The starting design is a 67-residue minibinder of three helices, set against ATP synthase subunit delta from the Microgenomates group. Every structure and outcome described here is a computational prediction, and none is a measurement.

Target sequence: MKRKIIKKLAKKSFTKDKIDEKKVNMISNLLNKSDLKVYIKDLKNINSEKIVTVTVASEDGVDELNAYFRKVYPNKKIVVNTDPELINGVRVVDSNNEYEFSLKSFMEDAFKLTND

Starting design: SEEEKARIRRQRPIVPEIEEVAFNPVLRAAFIYLLGQQGMSEEEAEALLQKFLDAAQKKRAELEAQQ

Co-folded model of the target and the binder:
Amino acid sequence: MKRKIIKKLAKKSFTKDKIDEKKVNMISNLLNKSDLKVYIKDLKNINSEKIVTVTVASEDGVDELNAYFRKVYPNKKIVVNTDPELINGVRVVDSNNEYEFSLKSFMEDAFKLTND
Amino acid sequence: SEEEKARIRRQRPIVPEIEEVAFNPVLRAAFIYLLGQQGMSEEEAEALLQKFLDAAQKKRAELEAQQ
């Protein structure tokens, strides 16, 4: 089966940005072993592209941050993790970009702009 | 190779500009969260970010007018 067809099948296996297990089971039963490996790889790649990972320094306020993301982006998968090494910063990873900044350095640079 | 892996590991993340924080909803929420950790309300944090955005856009317009 052509690679492009397998990728299209993988894209169609998502309903409202979530894996549709019924579609995955149906399609998996129609594929031979080699095509199934490619299909599963494509599912994993598509799923990772739909996830935005936000990493903060501690658990404080994480529940509120998660509630905000569910309110504003109910159809986007945003995963919040903790990493104590960030201290007073945040890391945001999407499909194409990785951002990281500290509150201190960002505020210092921003205040320079507001001073005249 | 191990040398290439070490060089990739040394790549640094992007430090976002004020406009990127203001217009990217995930970055905006992260910034408001960080200010919330310092005791600032969501409304106060959004107002502060808007002041920073206005200042950055004004500065850029001034620099462009000098060219």
């Amino acid at each position: 089966m052509k690679r492009k067809i397998i990728k299209k099948l993988a894209k169609k296996s998502f309903t409202k940005d979530k894996i549709d297990e019924k579609k995955v089971n149906m399609i998996s039963n129609l594929l031979n072993k080699s095509d199934l490996k490619v299909y599963i790889k494509d599912l994993k790649n598509i799923n990772s592209e739909k996830i935005v990972t936000v990493t903060v320094a501690s658990e404080d306020g994480v529940d509120e941050l998660n509630a905000y993301f569910r309110k504003v982006y109910p159809n986007k998968k945003i995963v919040v993790n903790t990493d104590p090494e960030l201290i007073n910063g945040v890391r945001v990873v999407d499909s194409n970009n990785e951002y990281e900044f500290s509150l201190k350095s960002f505020m210092e640079d921003a205040f320079k702009l507001t001073n005249d | 190779s191990e040398e290439e892996k070490a060089r990739i590991r040394r790549q640094r993340p992007i430090v976002p500009e004020i406009e990127e924080v203001a217009f990217n909803p995930v970055l905006r929420a992260a910034f408001i969260y960080l200010l919330g950790q310092q005791g600032m309300s969501e409304e106060e944090a959004e107002a502060l970010l808007q002041k920073f955005l206005d200042a950055a856009q004004k500065k850029r317009a001034e620099l462009e007018a000098q060219q």

The binder's second helix forms the middle of the interface. Its V26, L27, A29, A30, F31, Y33, L34 and L35 cover a largely hydrophobic surface that includes target F69, V90, V92, F101 and L103. From the first helix, I18 and V21 rest on target F106, while I14 makes backbone hydrogen bonds with target E98 and E100. The third helix lays F52, A55 and K59 along the target helix that carries M107 to T114. This is the initial working design, and a variant replaces it only by ranking higher.

Trial 1 swaps I to A at position 18, in the first helix, and the variant ranks far lower. Binder I18 lies against target F106 and A110, whereas the alanine variant cannot be placed on the target with confidence. Alanine removes most of a branched hydrophobic side chain, which suggests that this contact is an important anchor.

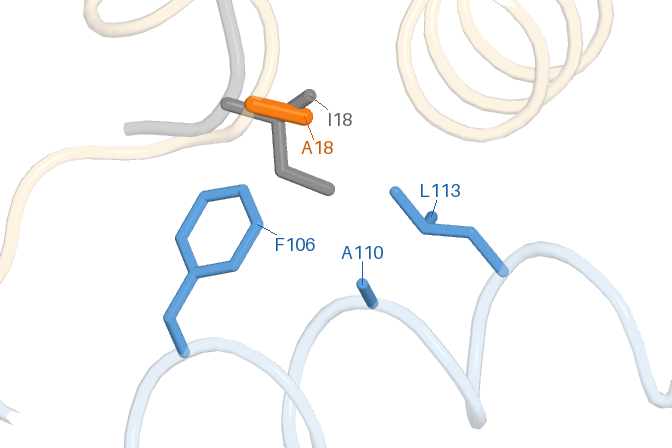
I to A at position 18, with the old side chain in gray, the new one in orange, and target F106, A110 and L113 in blue. The close-ups each come from a single predicted structure, whose polar contacts are dashed; only those that persist from model to model count as bonds in the text.

Trial 2 swaps A to L at position 29, in the second helix, and ranks lower. The alanine touches target Y68 and F69. Leucine keeps both and reaches target V72 and Y73, while binder E42 gains a hydrogen bond to target Y68 and binder Q37 leaves target D60. Despite the added contacts, the larger side chain may keep the helix from seating as well.

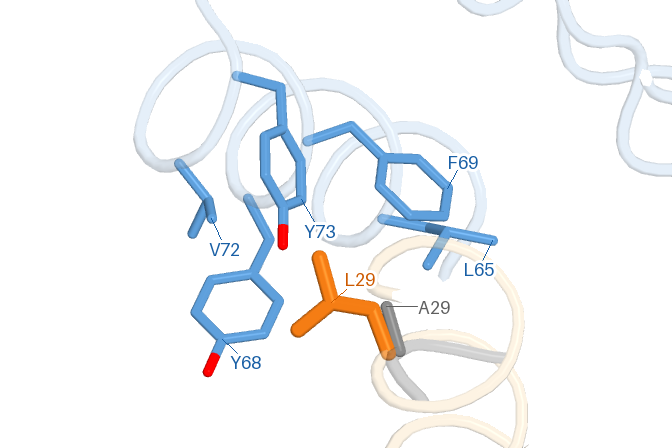
A to L at position 29, beside target Y68, F69, V72 and Y73.

In trial 3, F to Y at position 52, in the third helix, lowers the ranking. The phenylalanine sits among target M107, A110, F111 and T114. Tyrosine loses F111, and binder F31 parts from target F101, L103 and M107, although some contacts form elsewhere. The added hydroxyl probably fits poorly in this mostly nonpolar site and disturbs the nearby packing.

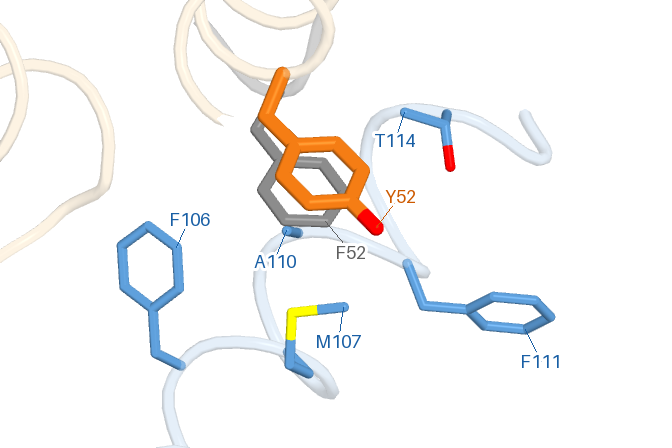
F to Y at position 52, among target F106, M107, A110, F111 and T114.

Trial 4 swaps P to G at position 13, in the first helix, and the result ranks lower. Proline touches target E98 and E100; glycine makes no consistent contact, and binder F31 also loses target F101. Replacing the most constrained residue with the most flexible may loosen this stretch of backbone.

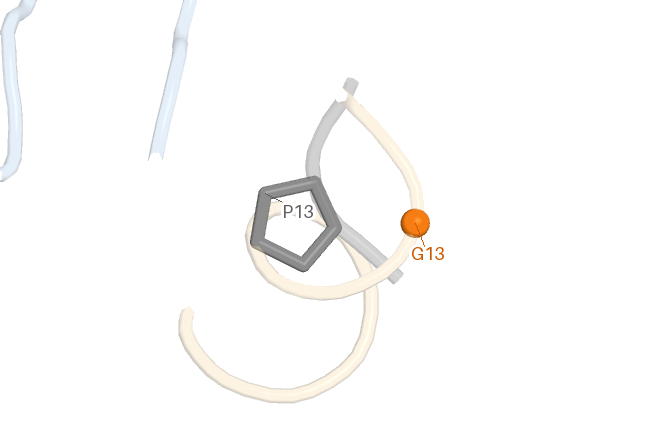
P to G at position 13, with the old binder overlaid on the new pose.

With L to F at position 35, in the second helix, trial 5 ranks lower. Both side chains meet target L103 and M107, but once the ring is present, binder F31 loses those same partners and binder Q37 leaves target D60. The rigid, bulkier phenylalanine seems to crowd its neighbor, and contacts gained elsewhere do not compensate.

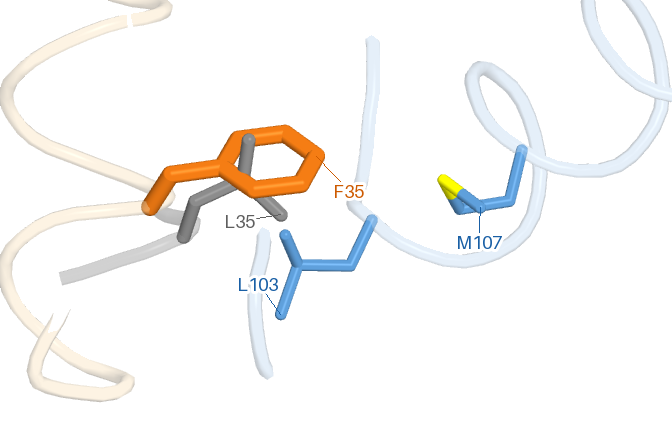
L to F at position 35, next to target L103 and M107.

With L to M at position 35, trial 6 ranks higher and becomes the working design. Methionine retains target L103 and M107, and its unbranched, flexible chain may fit there more easily than leucine or phenylalanine. Binder V15, V21 and P25 gain target S105, F101 and V72, respectively. Meanwhile, binder P13 leaves target E98 and E100, and binder I14 loses its backbone hydrogen bond to E98, so those contacts appear dispensable.

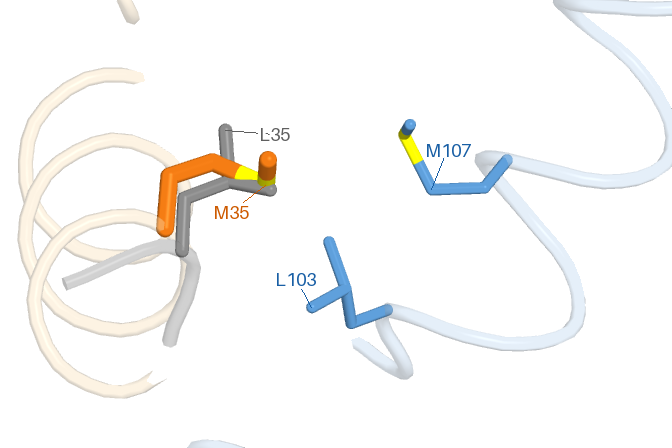
L to M at position 35, next to target L103 and M107.

Trial 7 swaps A to P at position 61, in the third helix, and ranks far lower. Neither residue makes a lasting contact with the target, so contacts do not explain the drop. Proline lacks the backbone amide hydrogen that a helix needs, and it probably disrupts the binder's own fold.

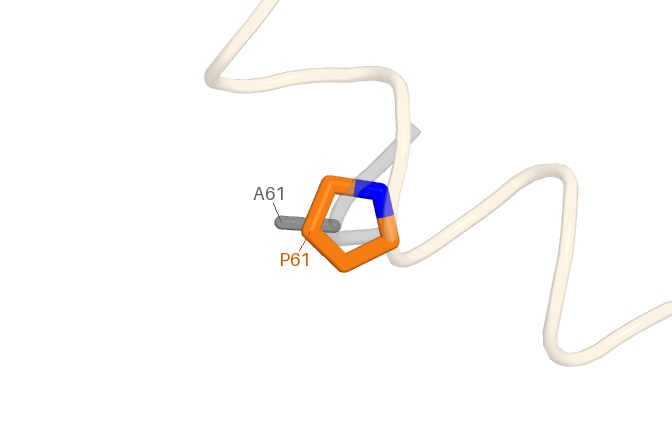
A to P at position 61, with the old binder overlaid on the new pose.

In trial 8, F to S at position 23, in the first helix, raises the ranking, and the swap is carried forward alongside M35. Neither side chain consistently touches the target, yet the helix changes partners. Binder I14 gains target D109 and A110, and binder E17 gains target F106, while binder V15 and P16 release target S105 and F101. The benefit looks indirect: a small polar residue in place of a large ring may let the helix settle differently.

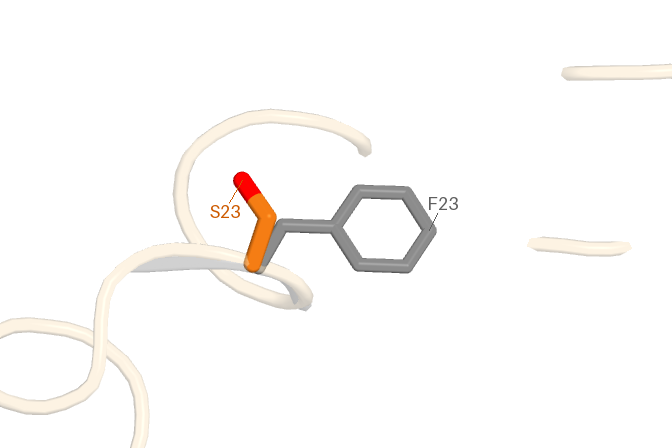
F to S at position 23, with no target residue near enough to be drawn.

Trial 9 swaps L to M at position 27, in the second helix, and ranks about level, so the working design keeps leucine. Leucine touches target Y99, and methionine reaches both Y99 and F101. Either hydrophobic chain seems adequate here, and the longer reach brings no evident advantage.

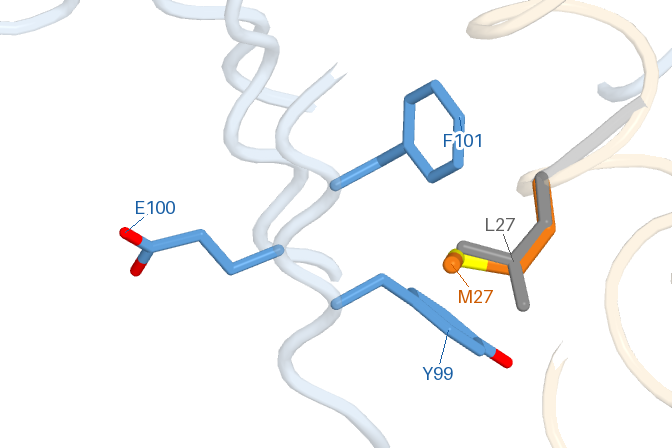
L to M at position 27, near target Y99, E100 and F101.

A to K at position 29, in trial 10, ranks far lower. In the working design, the alanine rests on target F69. Lysine instead meets target L65 and Y68, and binder E42 loses its contact with Y68. Together with the leucine result, this suggests that the site suits a small residue, and that a charge among these hydrophobic side chains adds a further cost.

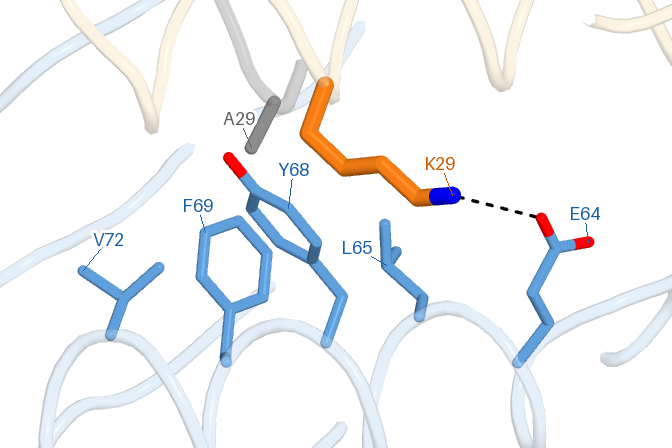
A to K at position 29, beside target E64, L65, Y68, F69 and V72.

Trial 11 swaps A to L at position 55, in the third helix, and the variant ranks far lower. Both residues touch target L113, but the first helix shifts. Binder I14 loses target D109 and A110, binder E17 loses target F106, and binder P13 returns to the target stretch from E98 to E100. The extra bulk may be incompatible with the arrangement that accompanies S23.

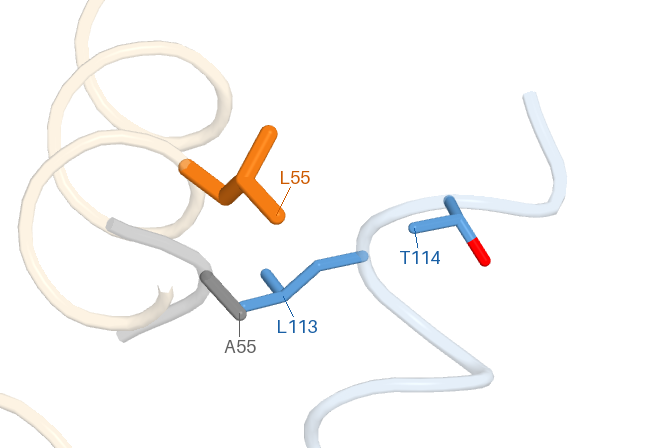
A to L at position 55, near target L113 and T114, with the old binder overlaid on the new pose.

In trial 12, Y to N at position 33, in the second helix, sends the ranking far lower. The tyrosine contacts target V56, G61, L65, Y68 and V90 and hydrogen bonds to the backbone of target D60. With asparagine, no reliable model of the complex emerges. Asparagine can form hydrogen bonds, but it is probably too short to reach that backbone or fill the space left by the ring.

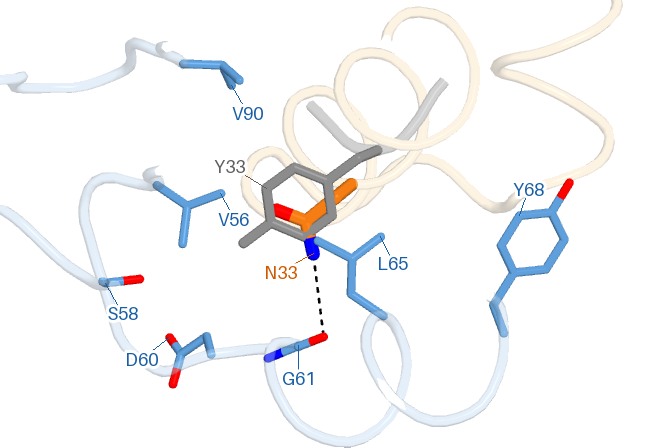
Y to N at position 33, among target V56, D60, G61, L65, Y68 and V90.

Trial 13, L to M at position 34 in the second helix, ranks lower. Leucine sits against target N88, G89, V90, F101 and L103, and methionine keeps all but N88. The first helix also moves, with binder I14 trading target D109 and A110 for E100, and binder E17 leaving target F106. Leucine's branched shape seems to suit this site, even though the same swap helps at the adjacent position.

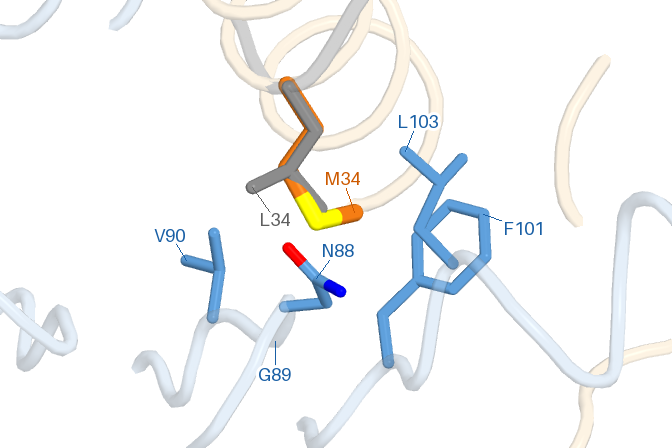
L to M at position 34, against target N88, G89, V90, F101 and L103.

Trial 14 swaps A to K at position 65 and leaves the ranking essentially unchanged, so alanine stays. Neither residue has a regular partner on the target. This position, near the end of the third helix, presumably leaves a charged side chain free to face solvent.

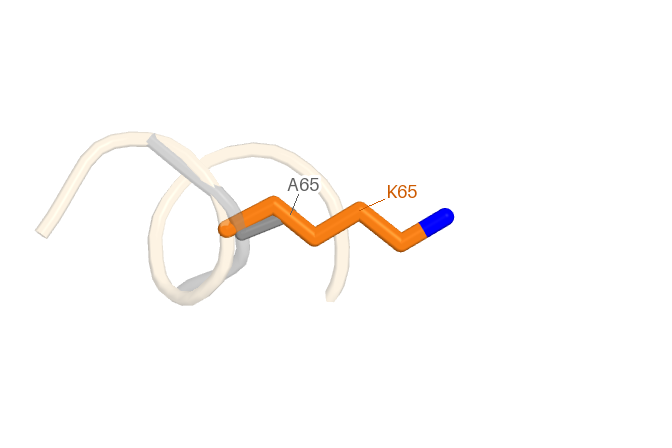
A to K at position 65, with no target residue near enough to be drawn.

With A to F at position 30, in the second helix, trial 15 ranks far lower. The alanine tucks against target V90 and F101, while the phenylalanine variant has no dependable placement on the target. A large ring at such a close approach probably holds the helix off the surface.

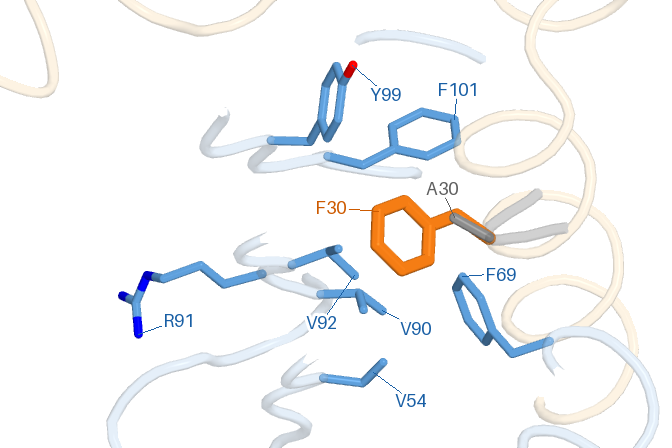
A to F at position 30, among target F69, V90, V92, Y99 and F101.

Trial 16 swaps Q to L at position 11, in the first helix; it ranks higher and is kept. Glutamine has no stable contact with the target, whereas leucine touches target D116. Binder R7 gains a salt bridge to D116 and binder I14 reaches target K112, although binder I14, M35 and A55 lose target A110, M107 and L113, respectively. Leucine cannot pair with an aspartate's charge, so it may help by steadying the helix and positioning R7.

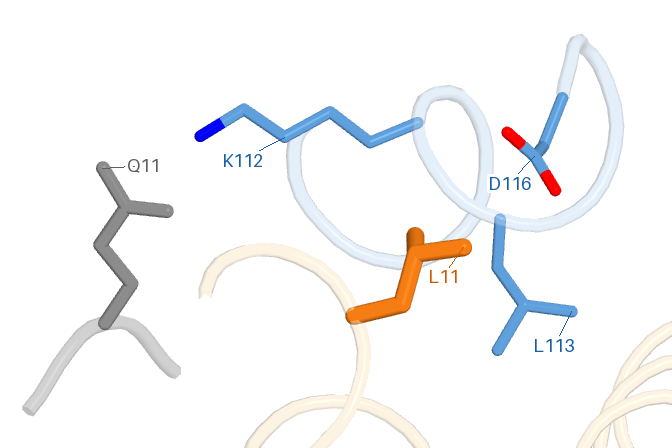
Q to L at position 11, near target K112, L113 and D116, with the old binder overlaid on the new pose.

The best design overall combines L to M at position 35, F to S at position 23 and Q to L at position 11. It ranks far higher than the starting design, and its interface is predicted with confidence.

Final design: SEEEKARIRRLRPIVPEIEEVASNPVLRAAFIYLMGQQGMSEEEAEALLQKFLDAAQKKRAELEAQQ

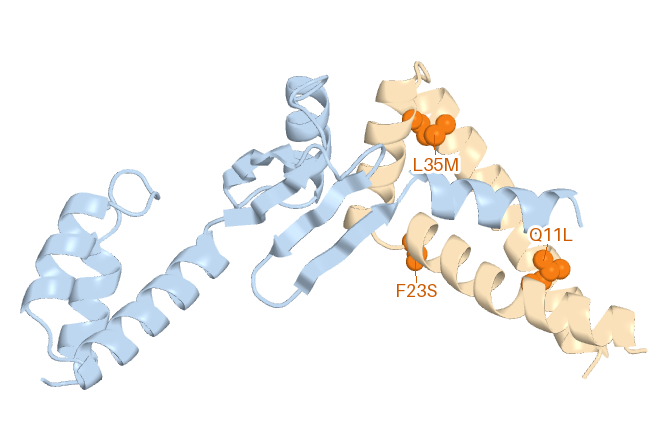
The final complex, with the target in pale blue, the binder in pale orange and the side chains that differ from the start as orange spheres.

Against this target, the predictions favor a central helix that mixes small and large side chains to match a hydrophobic surface. They prefer alanine at binder positions 29 and 30, facing target F69, V90 and F101, and tyrosine at 33, where it provides both ring packing and a hydrogen bond to the backbone of target D60. Leucine is favored at 34 and methionine at 35, while either serves at 27. On the flanking helices, binder I18 and F52 supply nonpolar bulk against target F106 and A110. The models also favor serine over phenylalanine at 23, and leucine at 11 beside the target's C-terminus. At the edges, modelled salt bridges join binder R7 and K59 to target D116 and binder E42 to target K71, though no swap tests them directly.

The predictions disfavor bulky residues at binder positions 29, 30 and 55, an aromatic ring at 35, methionine at 34, a hydroxyl on the ring at 52, and shorter side chains at 18 or 33. They also disfavor glycine at 13 and proline at 61. Added contacts alone do not ensure stronger predicted binding, and the favored side chains appear to be those that fit their own site while letting the surrounding helices sit well.